The target was a protein from Actinomycetota containing a glyoxalase/fosfomycin resistance/dioxygenase domain. Its site combined a patch of β-strands with neighboring loops, presenting both nonpolar and charged side chains.

Target sequence: MNPALPARLPFMTTQAPTLTGISTVAIAVSDQDATKRLFEELGFETRFDGDVDVDFRWIGMAPPGGGTTLSVIATTDALPTGIDTGIRFITPDARAAHARLVDLGLRVGDLLDWPTAPLMFEFWDLDGNTMYVAEAE

The binder was a nanobody (VHH) of 117 residues, with this starting sequence: QLQLVESGGGLVQAGGSLRLSCTASGSTYYMGWFRQGPGKEREFVAYIILKDGSTYYADSVKGRFTISRDNAKNTLYLQMNSLKSEDTAVYYCAALFPSGNGMKQVWGKGTRVTVSS

Here is the predicted structure of the unmutated complex.
Amino acid sequence: MNPALPARLPFMTTQAPTLTGISTVAIAVSDQDATKRLFEELGFETRFDGDVDVDFRWIGMAPPGGGTTLSVIATTDALPTGIDTGIRFITPDARAAHARLVDLGLRVGDLLDWPTAPLMFEFWDLDGNTMYVAEAE
Amino acid sequence: QLQLVESGGGLVQAGGSLRLSCTASGSTYYMGWFRQGPGKEREFVAYIILKDGSTYYADSVKGRFTISRDNAKNTLYLQMNSLKSEDTAVYYCAALFPSGNGMKQVWGKGTRVTVSS
């Protein structure tokens, strides 16, 4: 077990706001190594990858310099795959990101390209979890 | 399943006018028109934001085309005046609507506009 992860709260309140950030968002997957590799292909780095209990491996990933992590957790009956996660990733180039995800063999939705609206699209990970991408402002 | 049905296409002389219609089967957030001319990529024409009525036009149609909406009939219109041969295209109604945690896009089947010189 890696005691650094399960013993820490994601953040501590020091000022007027009770909550000051989102430490991590989680997705449930069937193959943690395969999903780890997928996000490595998308430029994420592993911040943590270890067993925090018997049969509980916690993988935390983020882009270089990124704060909030993506937690890649093994699916259980109580933690299903194939859900609409609501997670929206940022990219500097939505057209290139779209093409990259198609090249990786993922199911990718149409690029929404309406003038004056942000470029955006959705994609599904290896387990059918729905995720979103928007071009950075 | 949101559906869009266009009508109003046809053959018209250069300098003439046509009005396209598009009826939506459900609620939308943005509605607009795109077109695809022979051998060309699909291009934006105009759209309207249903919430506040804001409109946006491609430079090539500004001053000649007017987009409008009849909220009671859930119908989008494109009034096309001073038509030119380069306006010849299949015109597609399109809509954006919320679905899940994102936005979805839907297209009509298109209506053909031919402008003869």

Residues are numbered sequentially along each chain, not by an antibody scheme. Nothing was measured at the bench: every structure and outcome described here was a computational prediction.

In the starting model, binder residues Tyr30, Phe34, Tyr47, Ala94, Leu96 and Gln105 surrounded Trp114 on a target loop, while binder Phe44 and Tyr56 lay against target Pro115 and Thr116, respectively. The nanobody's third hypervariable loop, CDR3, also reached the target's strands through Asn101 and Lys104. Each round compared one substitution with the parent sequence, meaning the best design up to that point.

Round 1 tested Ala95Thr, and in simulations of the complex this variant bound about as favorably as the parent sequence. Alanine and threonine alike only grazed target Trp114 from the base of CDR3, so the added hydroxyl and methyl groups found no new partner. Alanine stayed.

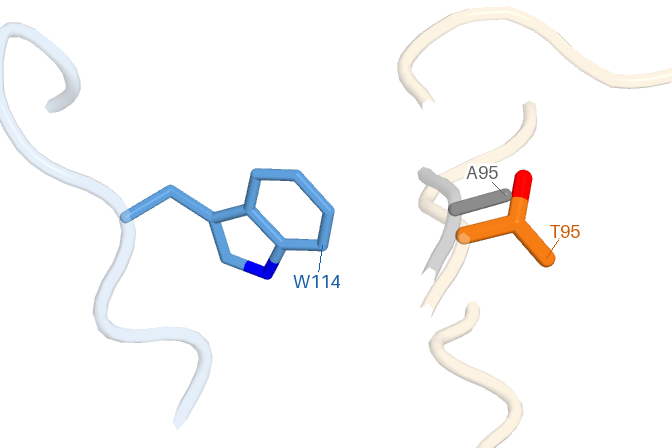
Ala95Thr beside target Trp114, with the old side chain in gray, the new one in orange and the target in blue. In every panel, a dashed line is a polar contact in that particular model; some don't hold up in repeat predictions, and the text doesn't count them.

With Lys104Arg in round 2, the binder's predicted hold on the target tightened. Both side chains rested against target Glu122, on a strand, and formed a salt bridge with it. The contacts were of the same kind, but arginine's flat guanidinium group may have paired better with the carboxylate than lysine's amine did. This variant became the parent sequence.

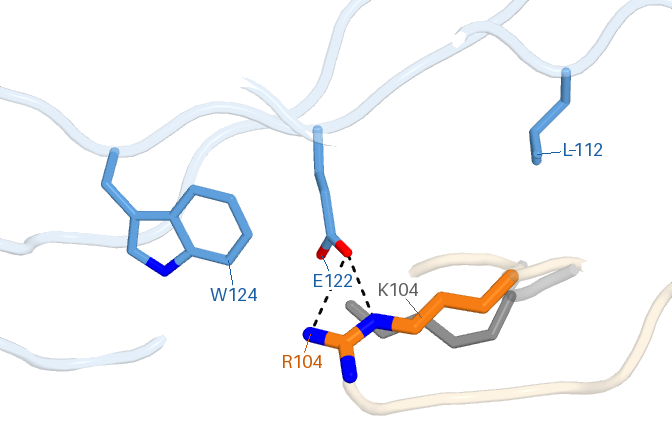
Lys104Arg with target Leu112, Glu122 and Trp124.

Following Ser99Asn in round 3, the binder was expected to bind about as tightly as the parent sequence. Either residue at this CDR3 position merely brushed target Tyr132. Binder Arg104 also came near the like-charged target Arg107, with no evident net cost. Serine was retained.

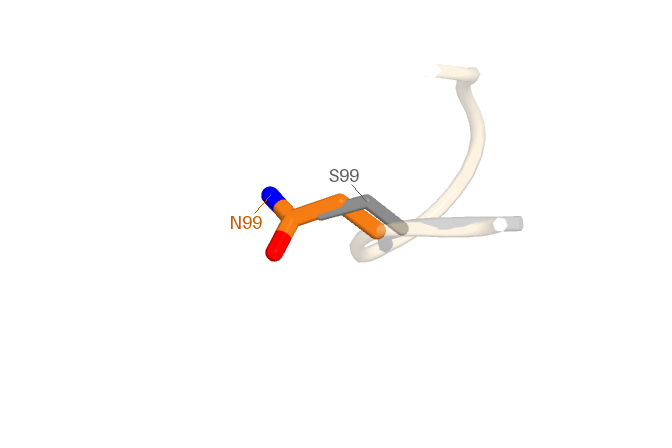
Ser99Asn, with no target residue near enough to be drawn.

In round 4, the Leu96Asn variant bound far less favorably than the parent sequence in simulations. Leucine had nestled against target Leu112 and Trp114, whereas with asparagine the binder could not be placed reliably. A short, polar amide was probably a poor replacement for hydrocarbon between two nonpolar side chains, and leucine was kept.

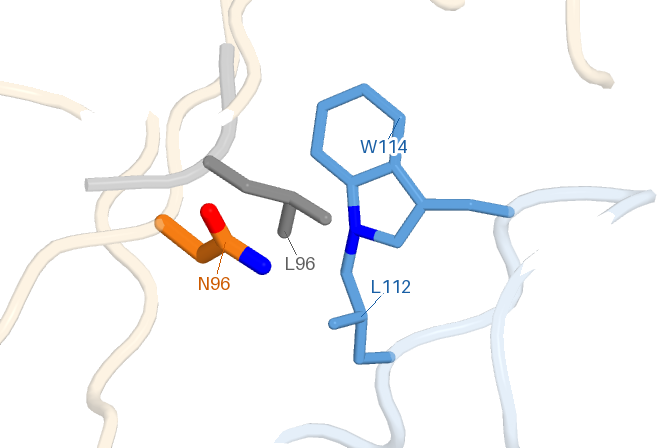
Leu96Asn with target Leu112 and Trp114.

With Gln105Phe in round 5, the modelled grip on the target loosened greatly. This CDR3 glutamine had leaned on target Leu112 and hydrogen-bonded to Trp114. The variant gave no trustworthy binding arrangement, so its contacts could not be read. A phenyl ring cannot replace the amide's hydrogen bond and may also have been too bulky, and the substitution was dropped.

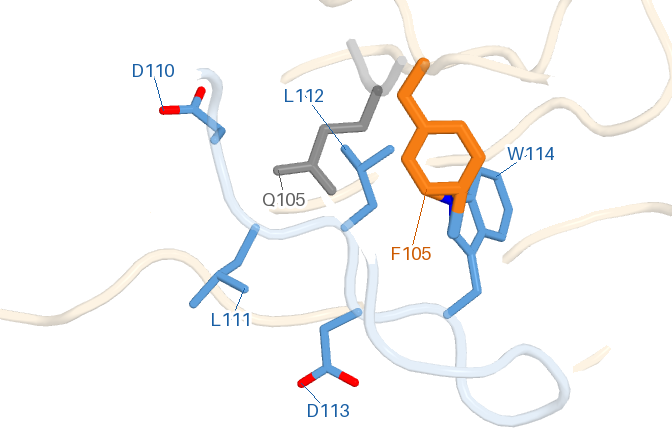
Gln105Phe with target Asp110, Leu111, Leu112, Asp113 and Trp114.

After Leu96Trp in round 6, the binder was predicted to bind far less tightly. Tryptophan preserved the contacts with target Leu112 and Trp114 and added Pro118 and Met120, while binder Met103 also reached target Met120. These gains did not explain the result, although a large, rigid ring may have strained the fit. Touching more of the target did not make a better design, and leucine again stayed.

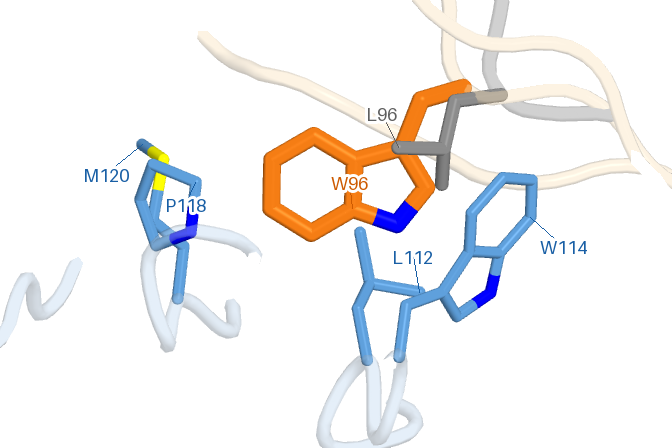
Leu96Trp with target Leu112, Trp114, Pro118 and Met120.

Round 7 introduced Asn101Phe, which in simulations bound about as favorably as the parent sequence. From the middle of CDR3, asparagine had made backbone hydrogen bonds to target Asp84, Arg88 and Tyr132, a side-chain hydrogen bond to Asp84, and close contacts with Asp84, Gly86 and Tyr132. Phenylalanine lost only the side-chain bond, and binder Gln105 gained contact with target Asp110. This suggested that the backbone did much of the work here, but the substitution was not carried forward.

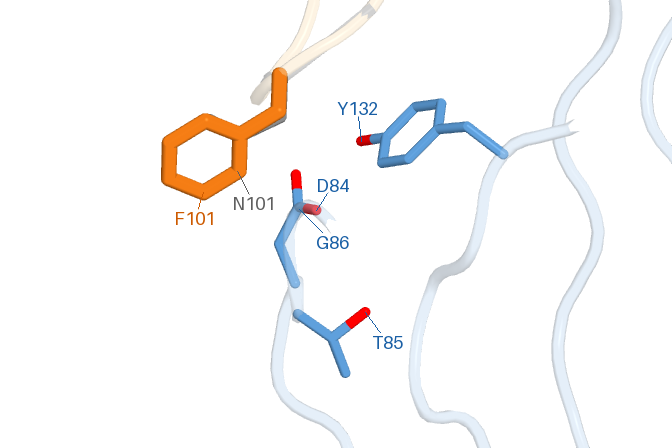
Asn101Phe with target Asp84, Thr85, Gly86 and Tyr132.

With Asn101Trp in round 8, the computed hold on the target loosened. Tryptophan kept the backbone bonds and packing but lost the side-chain bond to target Asp84, and binder Gln105 again met target Asp110. Phenylalanine had done the same without penalty, so contacts alone could not account for the difference; perhaps the larger indole fitted less comfortably. Asparagine remained.

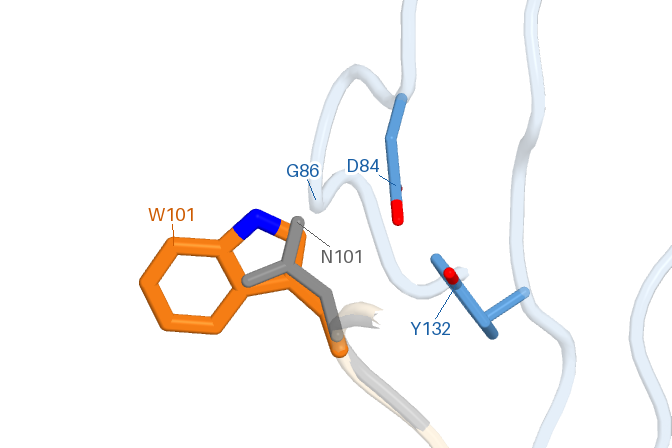
Asn101Trp with target Asp84, Gly86 and Tyr132.

Following Ala94Trp in round 9, the binder was expected to bind much less tightly. Alanine, at the start of CDR3, had sat directly against target Trp114, and the variant yielded no dependable model of the complex. The new indole probably occupied space that the target's own tryptophan needed. Alanine was kept.

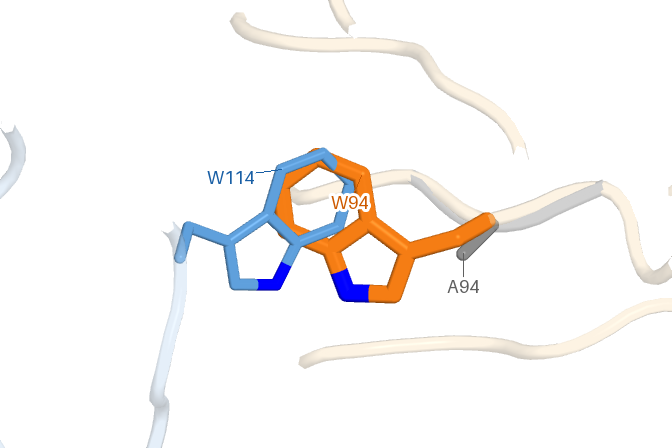
Ala94Trp, laid onto the earlier design's pose, with target Trp114.

In round 10, simulations had the Tyr30Asn variant binding less favorably than the parent sequence. The tyrosine, in CDR1, had pressed against target Trp114, which asparagine scarcely reached. Losing a broad aromatic surface likely left that tryptophan less well covered, and tyrosine stayed.

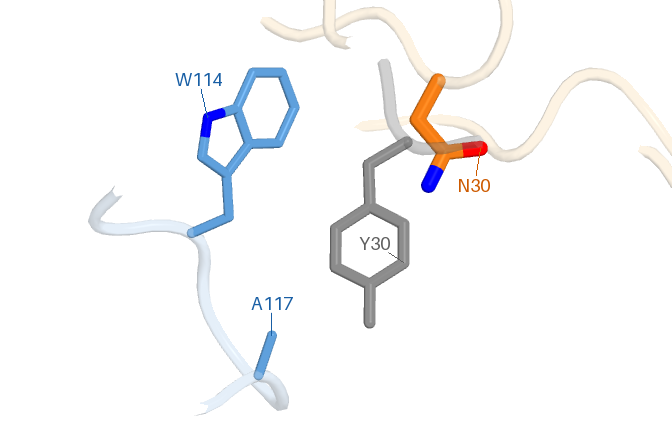
Tyr30Asn with target Trp114 and Ala117.

With Tyr47Leu in round 11, the predicted hold on the target tightened. At the edge of CDR2, tyrosine had contacted target Trp114 and Pro115 and hydrogen-bonded to Thr116 and the Pro115 backbone. Leucine retained only the packing against Pro115. Elsewhere, however, binder Tyr30 gained a hydrogen bond to target Thr116, and binder Met103 settled against target Met120. The smaller residue may have let the target loop seat better overall, outweighing the local losses. Leu47 joined Arg104 in the parent sequence.

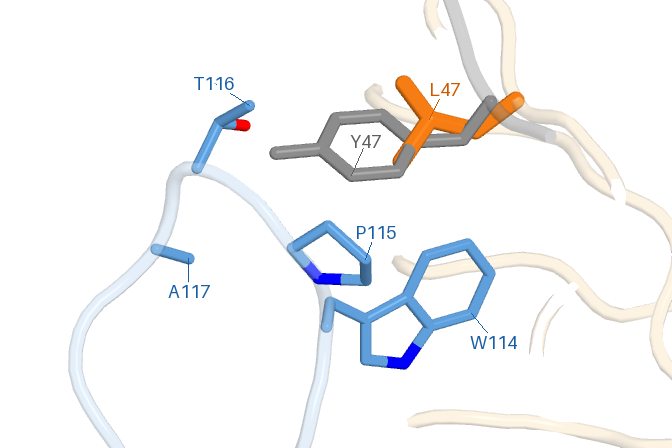
Tyr47Leu with target Trp114, Pro115, Thr116 and Ala117.

After Asn101Leu in round 12, the binder was predicted to bind less tightly. Leucine still lay against target Asp84, Gly86 and Tyr132, but both the side-chain bond to Asp84 and the backbone bond to Arg88 disappeared. The side chain may have shifted the loop, a reminder that backbone contacts can depend on residue identity. The substitution was set aside.

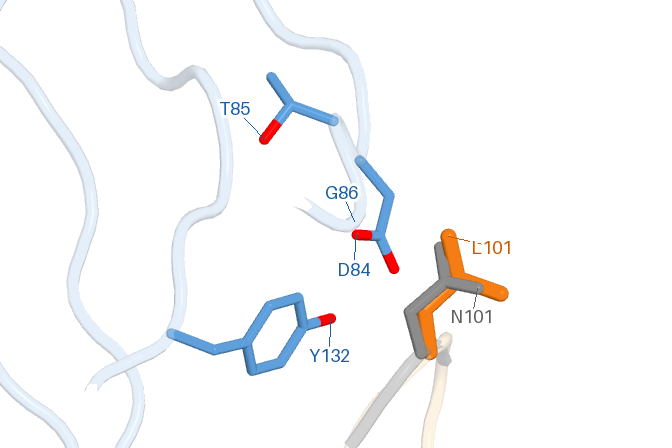
Asn101Leu with target Asp84, Thr85, Gly86 and Tyr132.

Round 13 tested Gly100Met, and in the simulated complex it bound far less favorably than the parent sequence. Glycine had made only glancing contact with target Asp84 and Tyr132, yet the variant could not be positioned with any certainty. Those faint contacts did not explain so large a drop. Glycine, which was retained, may have permitted a backbone turn or close approach that presented the binder's Asn101 to the target.

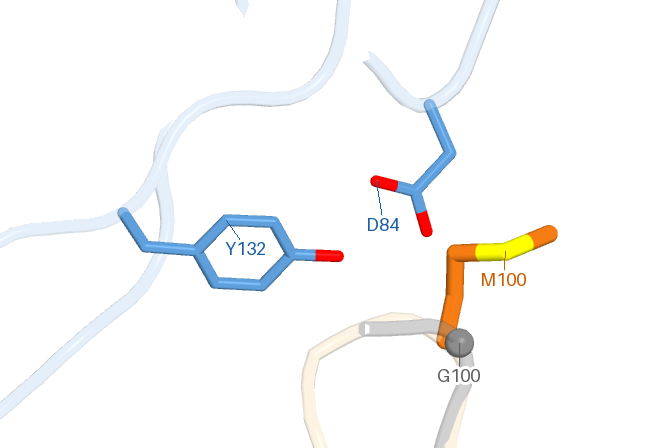
Gly100Met, laid onto the earlier design's pose, with target Asp84 and Tyr132.

With Leu96Met in round 14, the modelled hold on the target grew firmer. Methionine maintained the packing against target Leu112 and Trp114 and extended to Met120. Binder Tyr30 also gained contact with target Ala117, as did binder Leu47 with target Trp114. Since tryptophan had reached Met120 too and fared badly, reach alone seemed insufficient. A slender, flexible, nonpolar chain probably suited a space that tolerated neither asparagine's polarity nor tryptophan's bulk. Met96 entered the parent sequence.

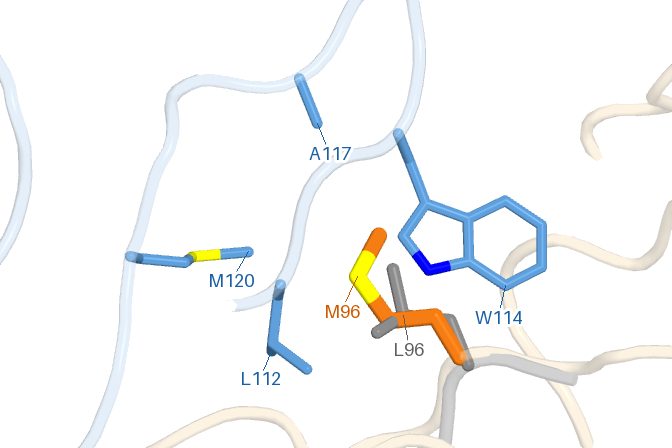
Leu96Met with target Leu112, Trp114, Ala117 and Met120.

Following Ser99Val in round 15, the binder was expected to bind about as tightly as the parent sequence. Valine, like serine and asparagine before it, only skimmed target Tyr132. Polarity appeared to matter little at this peripheral position, and serine stayed.

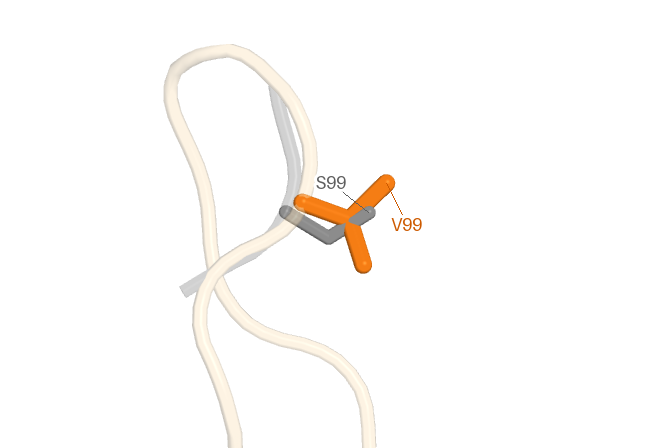
Ser99Val, with no target residue near enough to be drawn.

In round 16, the Tyr30Leu variant bound far less favorably than the parent sequence in simulations. Leucine still met target Trp114 but gave up tyrosine's contact with Ala117 and hydrogen bond to Thr116. Binder Leu47 picked up target Thr116, while binder Met96 lost target Leu112. Nonpolar character alone was apparently not enough at position 30, and tyrosine was kept.

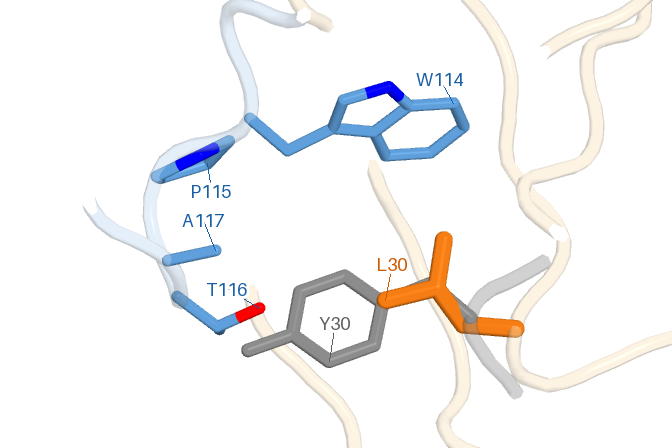
Tyr30Leu with target Trp114, Pro115, Thr116 and Ala117.

With Tyr30Trp in round 17, the predicted hold on the target loosened sharply. Tryptophan lay against target Trp114, Thr116 and Ala117 but made no hydrogen bond to Thr116. Further off, binder Met96 lost target Met120, and binder Asn101 traded its hydrogen bonds to target Asp84 for new ones to Arg88 and the Gly86 backbone. The bigger ring may have displaced the binder across the site, and it was not adopted.

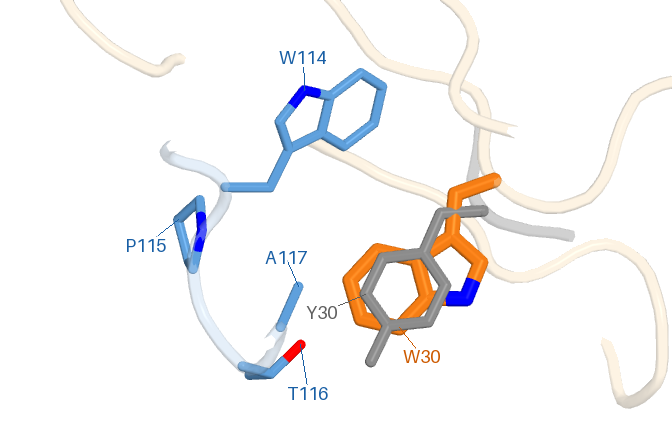
Tyr30Trp with target Trp114, Pro115, Thr116 and Ala117.

After Arg104Lys in round 18, the binder was computed to bind less tightly. Lysine preserved the salt bridge to target Glu122 but lost arginine's packing against it. In agreement with round 2, this suggested that the shape of the positive group mattered in addition to its charge. Arginine remained.

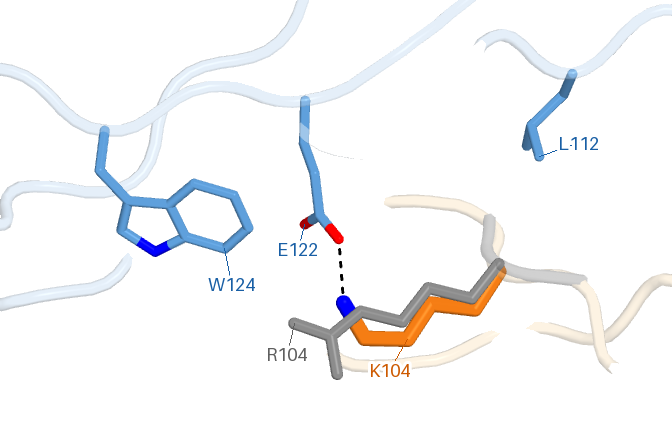
Arg104Lys with target Leu112, Glu122 and Trp124.

The best design of the series was Tyr47Leu/Leu96Met/Lys104Arg. It ranked far above the starting sequence in the predictions, and its interface was modelled with confidence.

Final sequence: QLQLVESGGGLVQAGGSLRLSCTASGSTYYMGWFRQGPGKEREFVALIILKDGSTYYADSVKGRFTISRDNAKNTLYLQMNSLKSEDTAVYYCAAMFPSGNGMRQVWGKGTRVTVSS

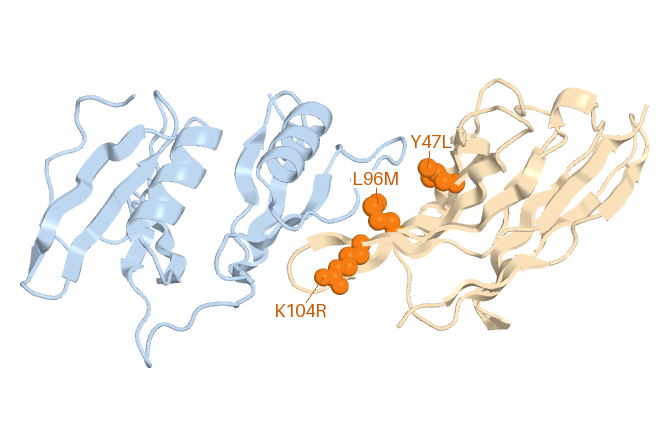
The whole final complex, with the target in pale blue, the binder in pale orange and the Tyr47Leu/Leu96Met/Lys104Arg side chains as orange spheres.

Taken together, the predictions favored a binder that fitted closely around target Trp114 and its loop. On the binder, that meant a small alanine at 94, a flexible nonpolar methionine at 96 and a hydrogen-bonding glutamine at 105. Leucine was preferred to tyrosine at 47, while tyrosine at 30 offered both a ring for target Trp114 and a hydroxyl for target Thr116. Binder Phe34, Phe44 and Tyr56 completed this surface but were never varied.

Across the rest of the site, the predictions favored arginine at binder position 104, opposite target Glu122, and glycine at 100, followed by a residue whose backbone could bond to target Asp84, Arg88 and Tyr132. Asparagine served at 101, and phenylalanine did about as well. Binder positions 95 and 99 were indifferent to the modest changes tried. The choices predicted to weaken binding were large aromatics at 94, 96 or 105, asparagine at 96, methionine at 100, leucine or tryptophan at 101, and every tested replacement for Tyr30.